How do you grip a surface that is greasy in the middle and acidic around the edge? That is the problem posed by this site on prefoldin subunit 4 from Saccharomycetales, where helices and strands present hydrocarbon, carboxylates and exposed backbone side by side. Every structure and binding outcome here is computed, not measured.

Here is the target: MELLPEGKRNTTQVTYEDQQKINEFSKLIMRKDSIEQELSKEMQEKEYLDDVSLEIELIDEDEKVQYKIGDIFLFFKQSEAVEQLEKDVESIDAKIEELQNKQSDIDSRVSALKTELYAKFGDNINLER

And here is our starting minibinder, 63 residues long: FLAEAARGMNPDELFALFQLMQQMEQEERQARQQGGEEAAEAVRERYRRKAMFLFYQARRARQ

Computed backbone of the complex, before any changes:
């Protein structure tokens, strides 16, 4: 993100307010990158959890599986393990939704800043990649 | 699969896996005697699923 000096001859001046908007745009792009990385990680974890959930469902509900509590493993019924997996699914789905909402909010603000800055500076500013 | 999943496991997790493998061996032997290789394979498949859940538990603890 940058101002193009050759296009700024006596026609458009950068105010303090304009500088603040350019700074905000830069910070939002960095925050968007961070959120994208975190979202990718959570989606990979969701895919793994979905795979595990499918496999555990094929075990009979009365069969015993090992479940870790703290540093020890206890034998749980398959049905009890499924209940715990359902809580994990709910938690990761909530996290994914939270990240998607933050991403949407950032995209809206970035779009608004782009419109405003391009309207004032035209092709004298580059806000792409 | 099992070798990759066992890497990074702590001693408690490895002991749980060892217990699971011992149980599978016993049930597989009994199943083969009663229902042949088809029954033995069904036992191995059941324990594969239990192992996947154990690996999930180990992975979850590291997060």
């Amino acid at each position: 993100m940058e101002l193009l000096p050759e296009g700024k001859r006596n026609t458009t001046q950068v105010t303090y307010e304009d500088q603040q908007k350019i700074n905000e745009f830069s910070k939002l792009i960095m925050r968007k990158d961070s959120i994208e990385q975190e979202l990718s990680k959570e989606m990979q974890e969701k895919e793994y959890l979905d795979d595990v959930s499918l496999e555990i469902e094929l075990i009979d509900e009365d069969e015993k599986v090992q479940y870790k509590i703290g540093d020890i493993f206890l034998f749980f019924k398959q049905s009890e393990a499924v209940e715990q997996l359902e809580k994990d699914v709910e938690s990761i789905d909530a996290k994914i939704e939270e990240l998607q909402n933050k991403q949407s909010d950032i995209d809206s603000r970035v779009s608004a800043l782009k419109t405003e800055l391009y309207a004032k500076f035209g092709d004298n500013i580059n806000l792409e990649r | 699969f099992l070798a990759e999943a066992a890497r990074g496991m702590n001693p408690d997790e490895l002991f749980a896996l060892f217990q699971l493998m011992q149980q599978m061996e016993q049930e597989e032997r009994q199943a083969r005697q009663q229902g042949g290789e088809e029954a033995a394979e069904a036992v191995r498949e059941r324990y594969r699923r239990k192992a996947m859940f154990l690996f999930y538990q180990a992975r979850r603890a590291r997060q």

The binder's third helix lays Phe53 and Tyr56 against the hydrophobic patch, with arginines and a lysine reaching for the surrounding acids. Its second helix rests on the target's strands. Each design makes substitutions in the best design so far, and residues are the binder's unless I assign them to the target.

Should D12F/R48H/R49I/K50Y be adopted, the target is predicted to be held more weakly. Arg48 and Arg49 originally pair with target Glu55, and Lys50 with target Glu63, while Asp12 is peripheral. Losing those salt bridges is a plausible cause, but the variant cannot be placed reliably, and no substitution is isolated.

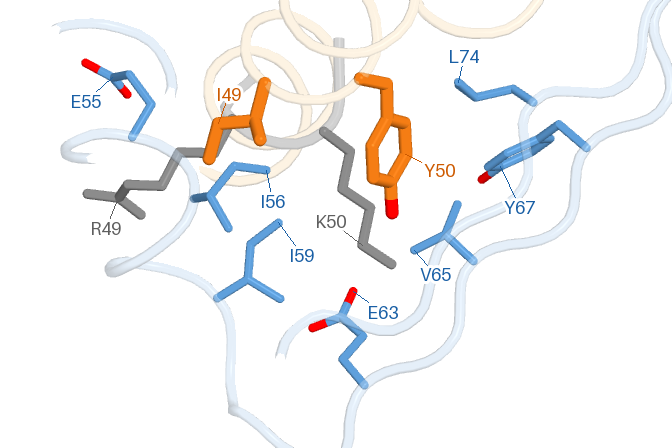
K50Y and R49I near target Glu55, Ile59 and Glu63, with old side chains gray, new ones orange and target residues blue. Each close-up shows one of several predicted models, with close polar atoms joined by dashes; the text counts only contacts that most of the models share.

Think of E13M/Q19S as roughly neutral for predicted binding. On the second helix, Met13 gives up glutamate's salt bridge to target Lys68 but still leans on target Phe73, and residue 19 still grazes target Gln66. That bridge may be dispensable. We keep the starting design.

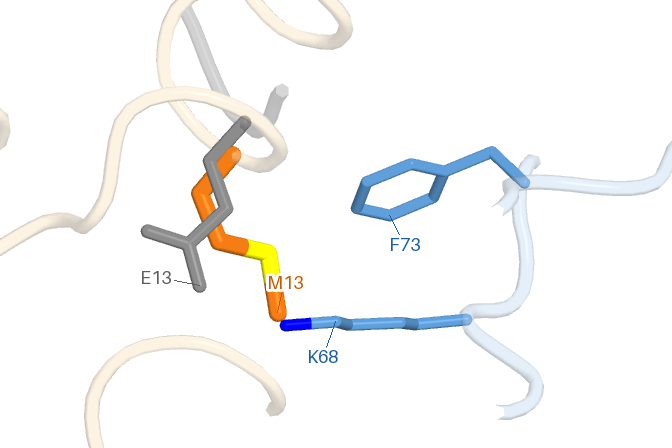
E13M beside target Lys68 and Phe73.

For L54S/Y56N, the computed call is far worse. Leu54 is barely in contact, but Tyr56 lies against target Tyr48, Leu49, Val52 and Leu85 and hydrogen-bonds to target Asp88. No dependable pose emerges; asparagine is presumably too short and polar to replace that ring.

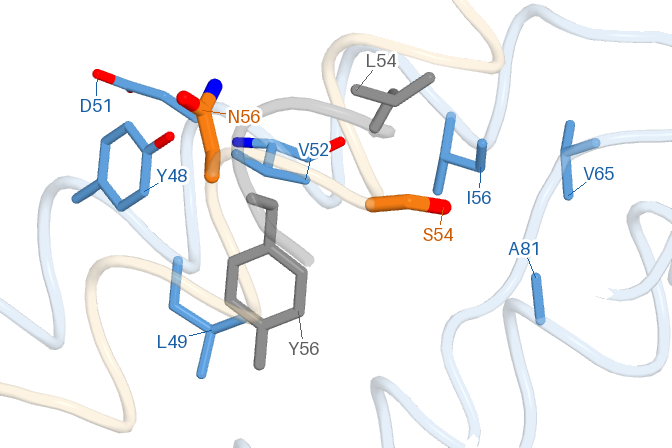
Y56N/L54S laid onto the earlier pose, near target Tyr48, Leu49 and Val52.

The expected effect of L54A/F55S is that binding gets weaker. Residue 54 loses its faint touch on target Gln66 and Phe73, while residue 55 still brushes target Tyr48. Next door, Phe53 loses contact with target Tyr67, so these bulky neighbors may help position it.

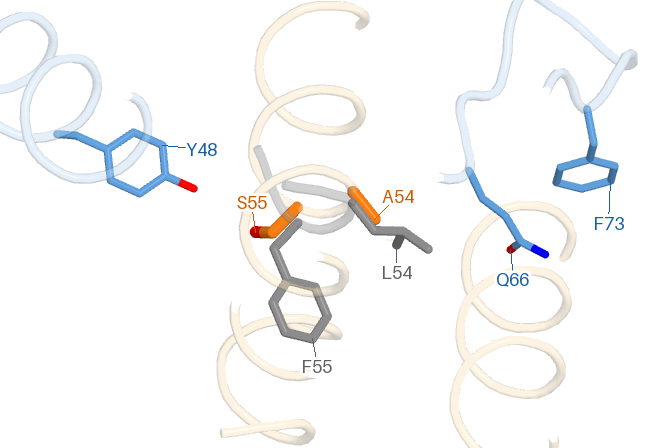
L54A/F55S with target Tyr48, Gln66 and Phe73.

For the Q19E/Q33E variant, binding to the target is predicted to improve. Both sit on the second helix. Before and after, residue 19 only skims target Gln66 and residue 33 has no lasting contact, so the contacts don't explain the gain. This becomes the best design so far.

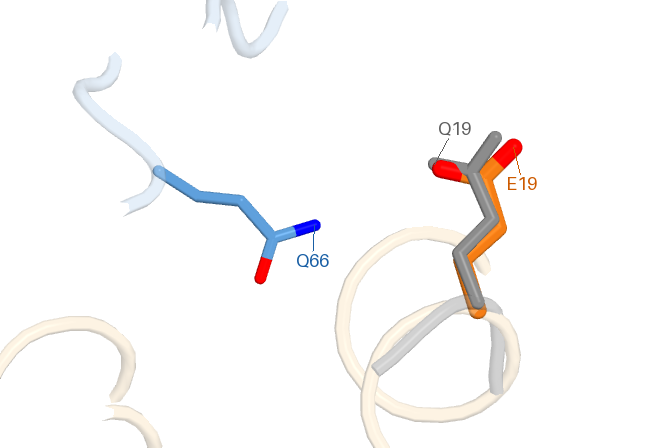
Q19E beside target Gln66.

Should we adopt D12M/E19D/Y56I/R60L, we expect a much weaker hold. Residues 12 and 19 are marginal contacts, but isoleucine removes Tyr56's ring and hydroxyl, and leucine removes Arg60's charge. Both polar links to target Asp88 are therefore forfeited, which may be why no convincing pose appears.

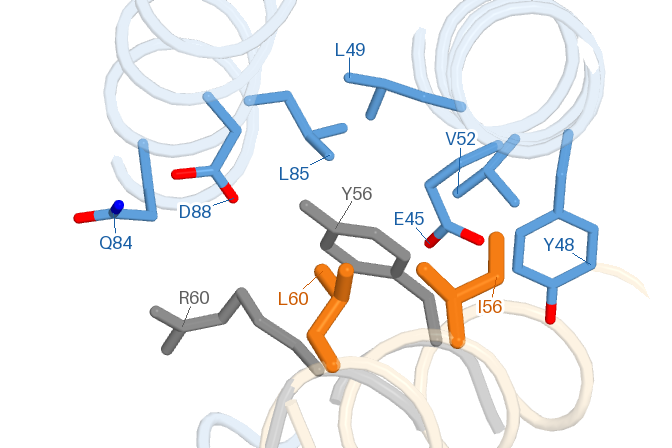
Y56I and R60L laid onto the earlier pose, near target Tyr48, Leu85 and Asp88.

Think of A16Q/M52L/F53L/F55L as a large downgrade to predicted binding. Phe53 spans target Ile56, Val65, Gln66, Tyr67, Ala81 and Leu85; leucine retains only Val65 of these. The binder shifts, with Gln16 engaging target Lys68, Leu52 still against target Glu55, and Leu55 out of contact. I suspect the lost ring at 53, although the other substitutions may contribute.

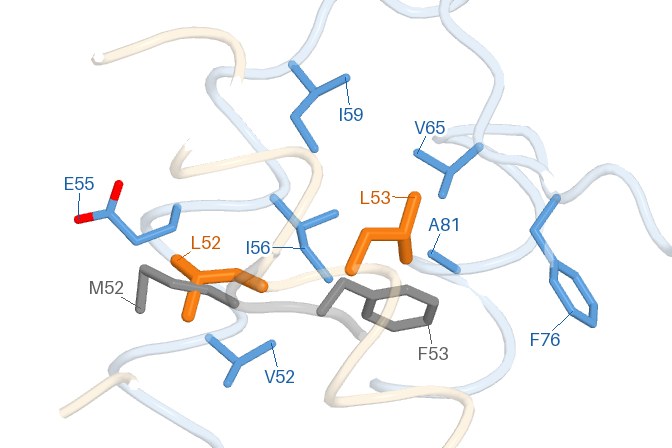
F53L and M52L near target Glu55, Ile56, Val65 and Ala81.

On Q57M alone, the computed call is far worse. Gln57, on the third helix, rests against target Tyr67 and hydrogen-bonds to the backbone of target Lys68. Methionine cannot supply that bond, and perhaps nothing compensates in this sequence, though its pose is too uncertain to tell.

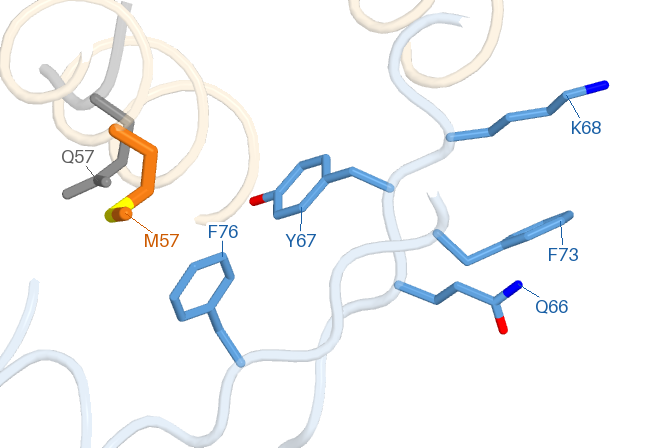
Q57M with target Gln66, Tyr67 and Lys68.

The predicted effect of L20F/R49I/K50S/L54M is much weaker binding. The salt bridges to target Glu55 and Glu63 from residues 49 and 50 disappear. Ile49 keeps contact with target Ile59, Ser50 bonds to the backbone of target Gln66, and Met54 meets target Tyr67, which Phe20 brushes. The binder shifts and loses second-helix contacts, suggesting that those charges help keep it in register.

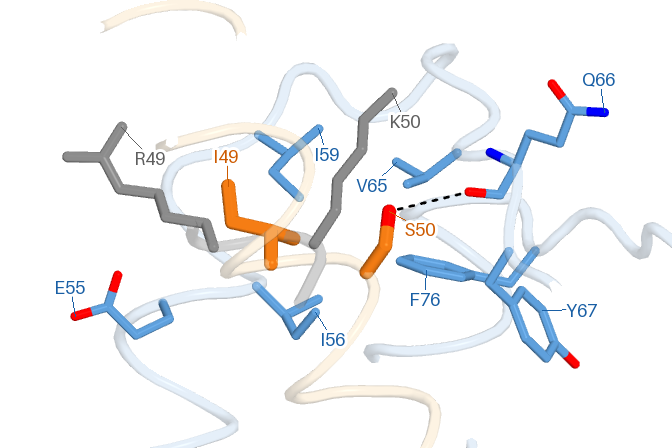
R49I and K50S near target Glu55, Ile59 and Gln66.

For the Q57M/Q63N variant, modelled binding deteriorates sharply. The terminal Gln63 hardly reaches target Glu45, and the variant has no trustworthy pose. Since Q57M alone already costs so much here, shortening residue 63 evidently offers no rescue.

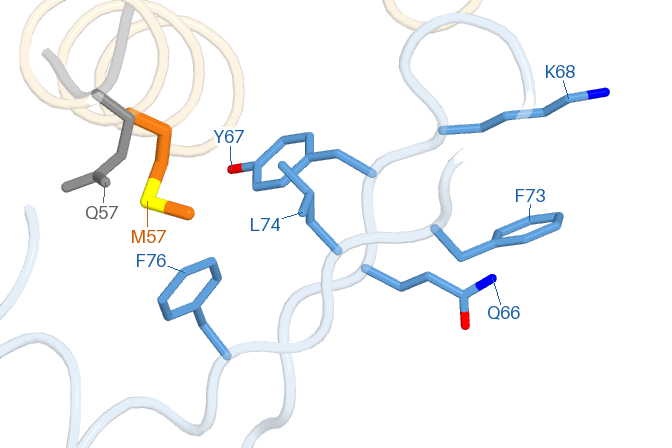
Q57M among target Tyr67, Lys68 and Phe73.

Should F1S/D12T/M52A/A58V be adopted, the target is expected to be held more tightly. Thr12 settles against target Phe73, which aspartate only grazed, and the smaller Ala52 still touches target Glu55. Residues 1 and 58 make no steady contact, and Phe53 loses its contact with target Gln66. Uncharged threonine may suit an aromatic neighbor, but the credit belongs to the group, and we carry all four forward.

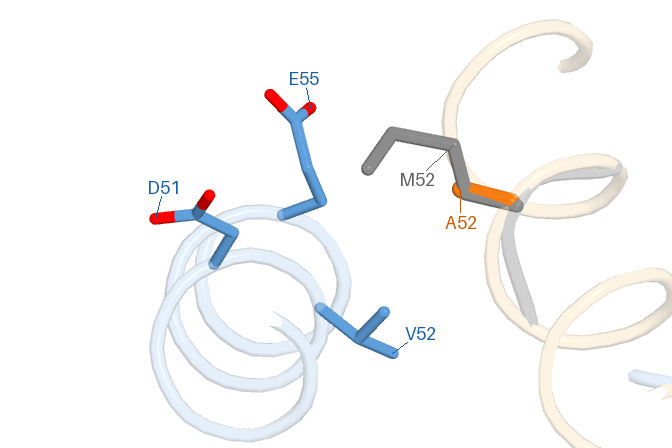
M52A beside target Asp51, Val52 and Glu55.

Think of E13H/A16E/A52M/R59L as a severe downgrade to modelled binding. Residues 13 and 59 give up the charges that pair with target Lys68 and Glu45, methionine returns at 52, and glutamate replaces the small Ala16 against target Phe73. Crowding and lost charge pairing are both plausible, but there is no reliable pose to check.

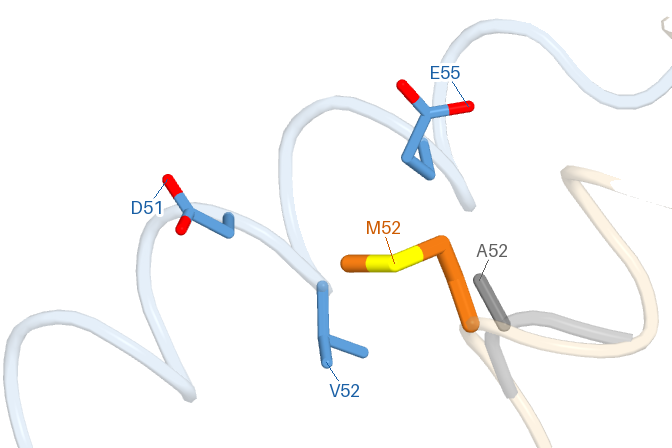
A52M beside target Asp51, Val52 and Glu55.

For T12D, the computed call is no real difference. Aspartate trades contact with target Phe73 for target Ile69 and Gly70. This reversal suggests that threonine alone does not account for the earlier gain. Thr12 stays.

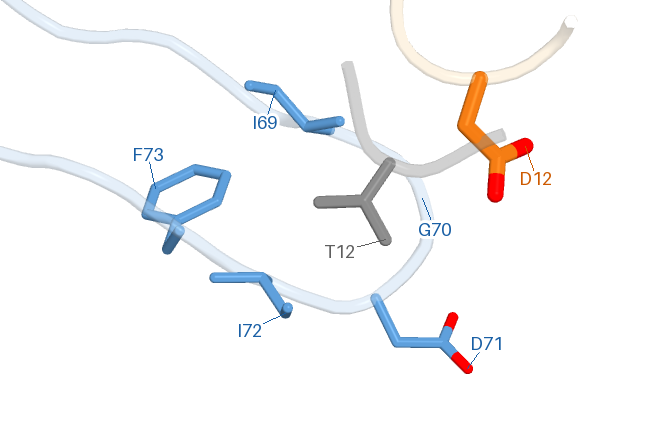
T12D near target Ile69, Gly70 and Phe73.

The expected effect of Q57M, made in the best design so far, is that binding gets stronger. Methionine loses glutamine's hydrogen bonds to the backbone of target Gln66 and Lys68 but remains against target Tyr67 and Lys68. Now Arg60 hydrogen-bonds to target Tyr67 and the target's Lys68 backbone, and Phe53 regains target Gln66. So a substitution that twice fared badly helps once F1S/D12T/M52A/A58V is present, perhaps because Arg60 can take over the polar role. We keep it.

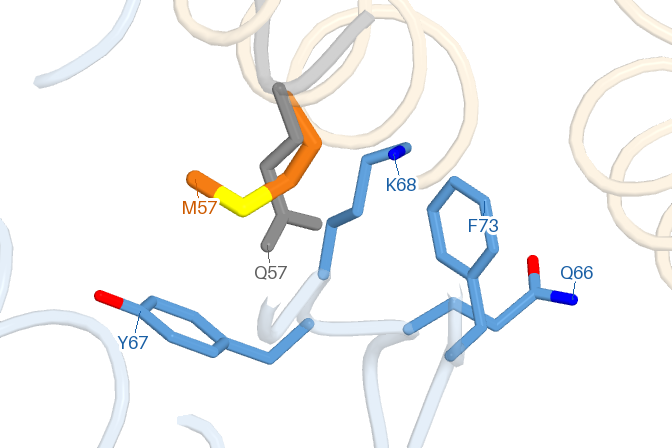
Q57M with target Gln66, Tyr67, Lys68 and Phe73.

For the E13Y/R49Y/F53H/Y56I variant, binding is predicted to deteriorate greatly. Glu13 lies against target Lys68 and Phe73, Arg49 pairs with target Glu55, and Phe53 and Tyr56 cover the hydrophobic patch. The variant cannot be placed with confidence; a more polar ring at 53 and no ring at 56 presumably cover that patch poorly.

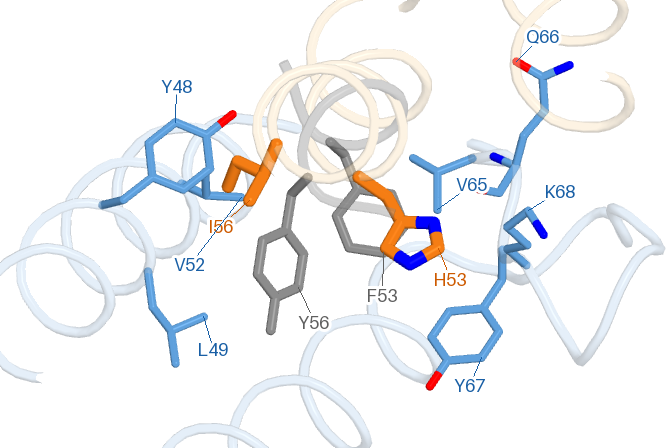
F53H and Y56I laid onto the earlier pose, near target Tyr48, Val52, Val65 and Tyr67.

Should R46F/R59M be adopted, the predicted hold is far weaker. These arginines pair with target Glu63 and Glu45, respectively, at opposite ends of the site. Neutral replacements cannot make those bridges, and the lack of a settled pose is consistent with losing both tethers.

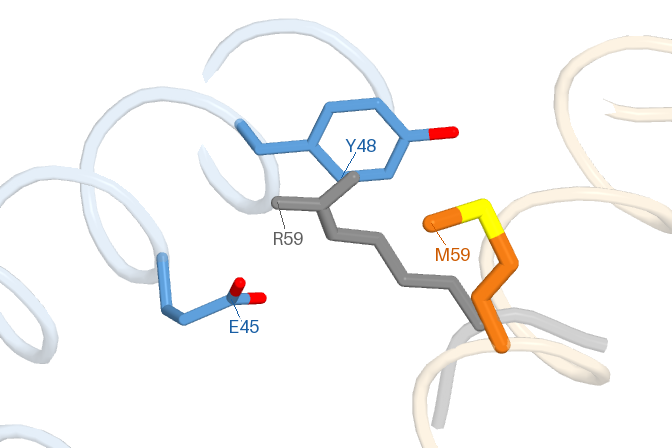
R59M laid onto the earlier pose, beside target Glu45 and Tyr48.

Think of E19H as a major downgrade to expected binding. Glu19 only brushes target Gln66 and Phe75, yet histidine leaves the binder without a credible pose. The contacts don't explain this, though charge or helix stability might.

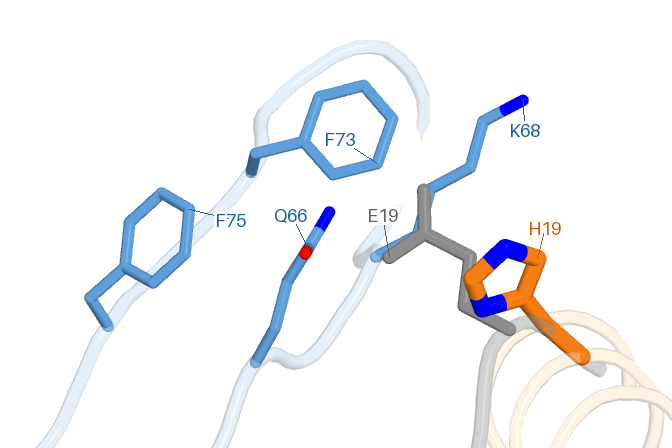
E19H near target Gln66 and Phe75.

The best design overall therefore carries F1S/D12T/Q19E/Q33E/M52A/Q57M/A58V. Its interface is confidently modelled, and it is predicted to bind far better than the start.

Here is its sequence: SLAEAARGMNPTELFALFELMQQMEQEERQAREQGGEEAAEAVRERYRRKAAFLFYMVRRARQ

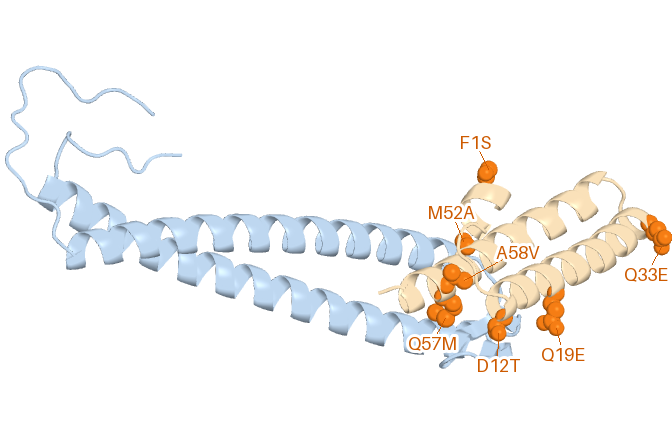
The final complex, with the target pale blue, the binder pale orange and side chains that differ from the start as orange spheres.

So what does this target want? The predictions favor large aromatics in the middle: Phe53 spanning the target's helices and strand, and Tyr56 covering hydrocarbon while reaching target Asp88. Around them they favor long, positive side chains, with Arg46 and Lys50 facing target Glu63, Arg49 facing target Glu55, Arg59 facing target Glu45, and Arg60 facing target Asp88. Small Ala16 and hydrophobic Leu54 rest on target Phe73, while positions 12 and 13 allow some variety.

They disfavor shrinking the central rings or neutralizing those positive charges, although that evidence comes from grouped substitutions. They also prefer glutamate to histidine at 19, despite its slight contact. And they favor methionine at 57 only in the right company, so a substitution is best judged in the sequence that will carry it.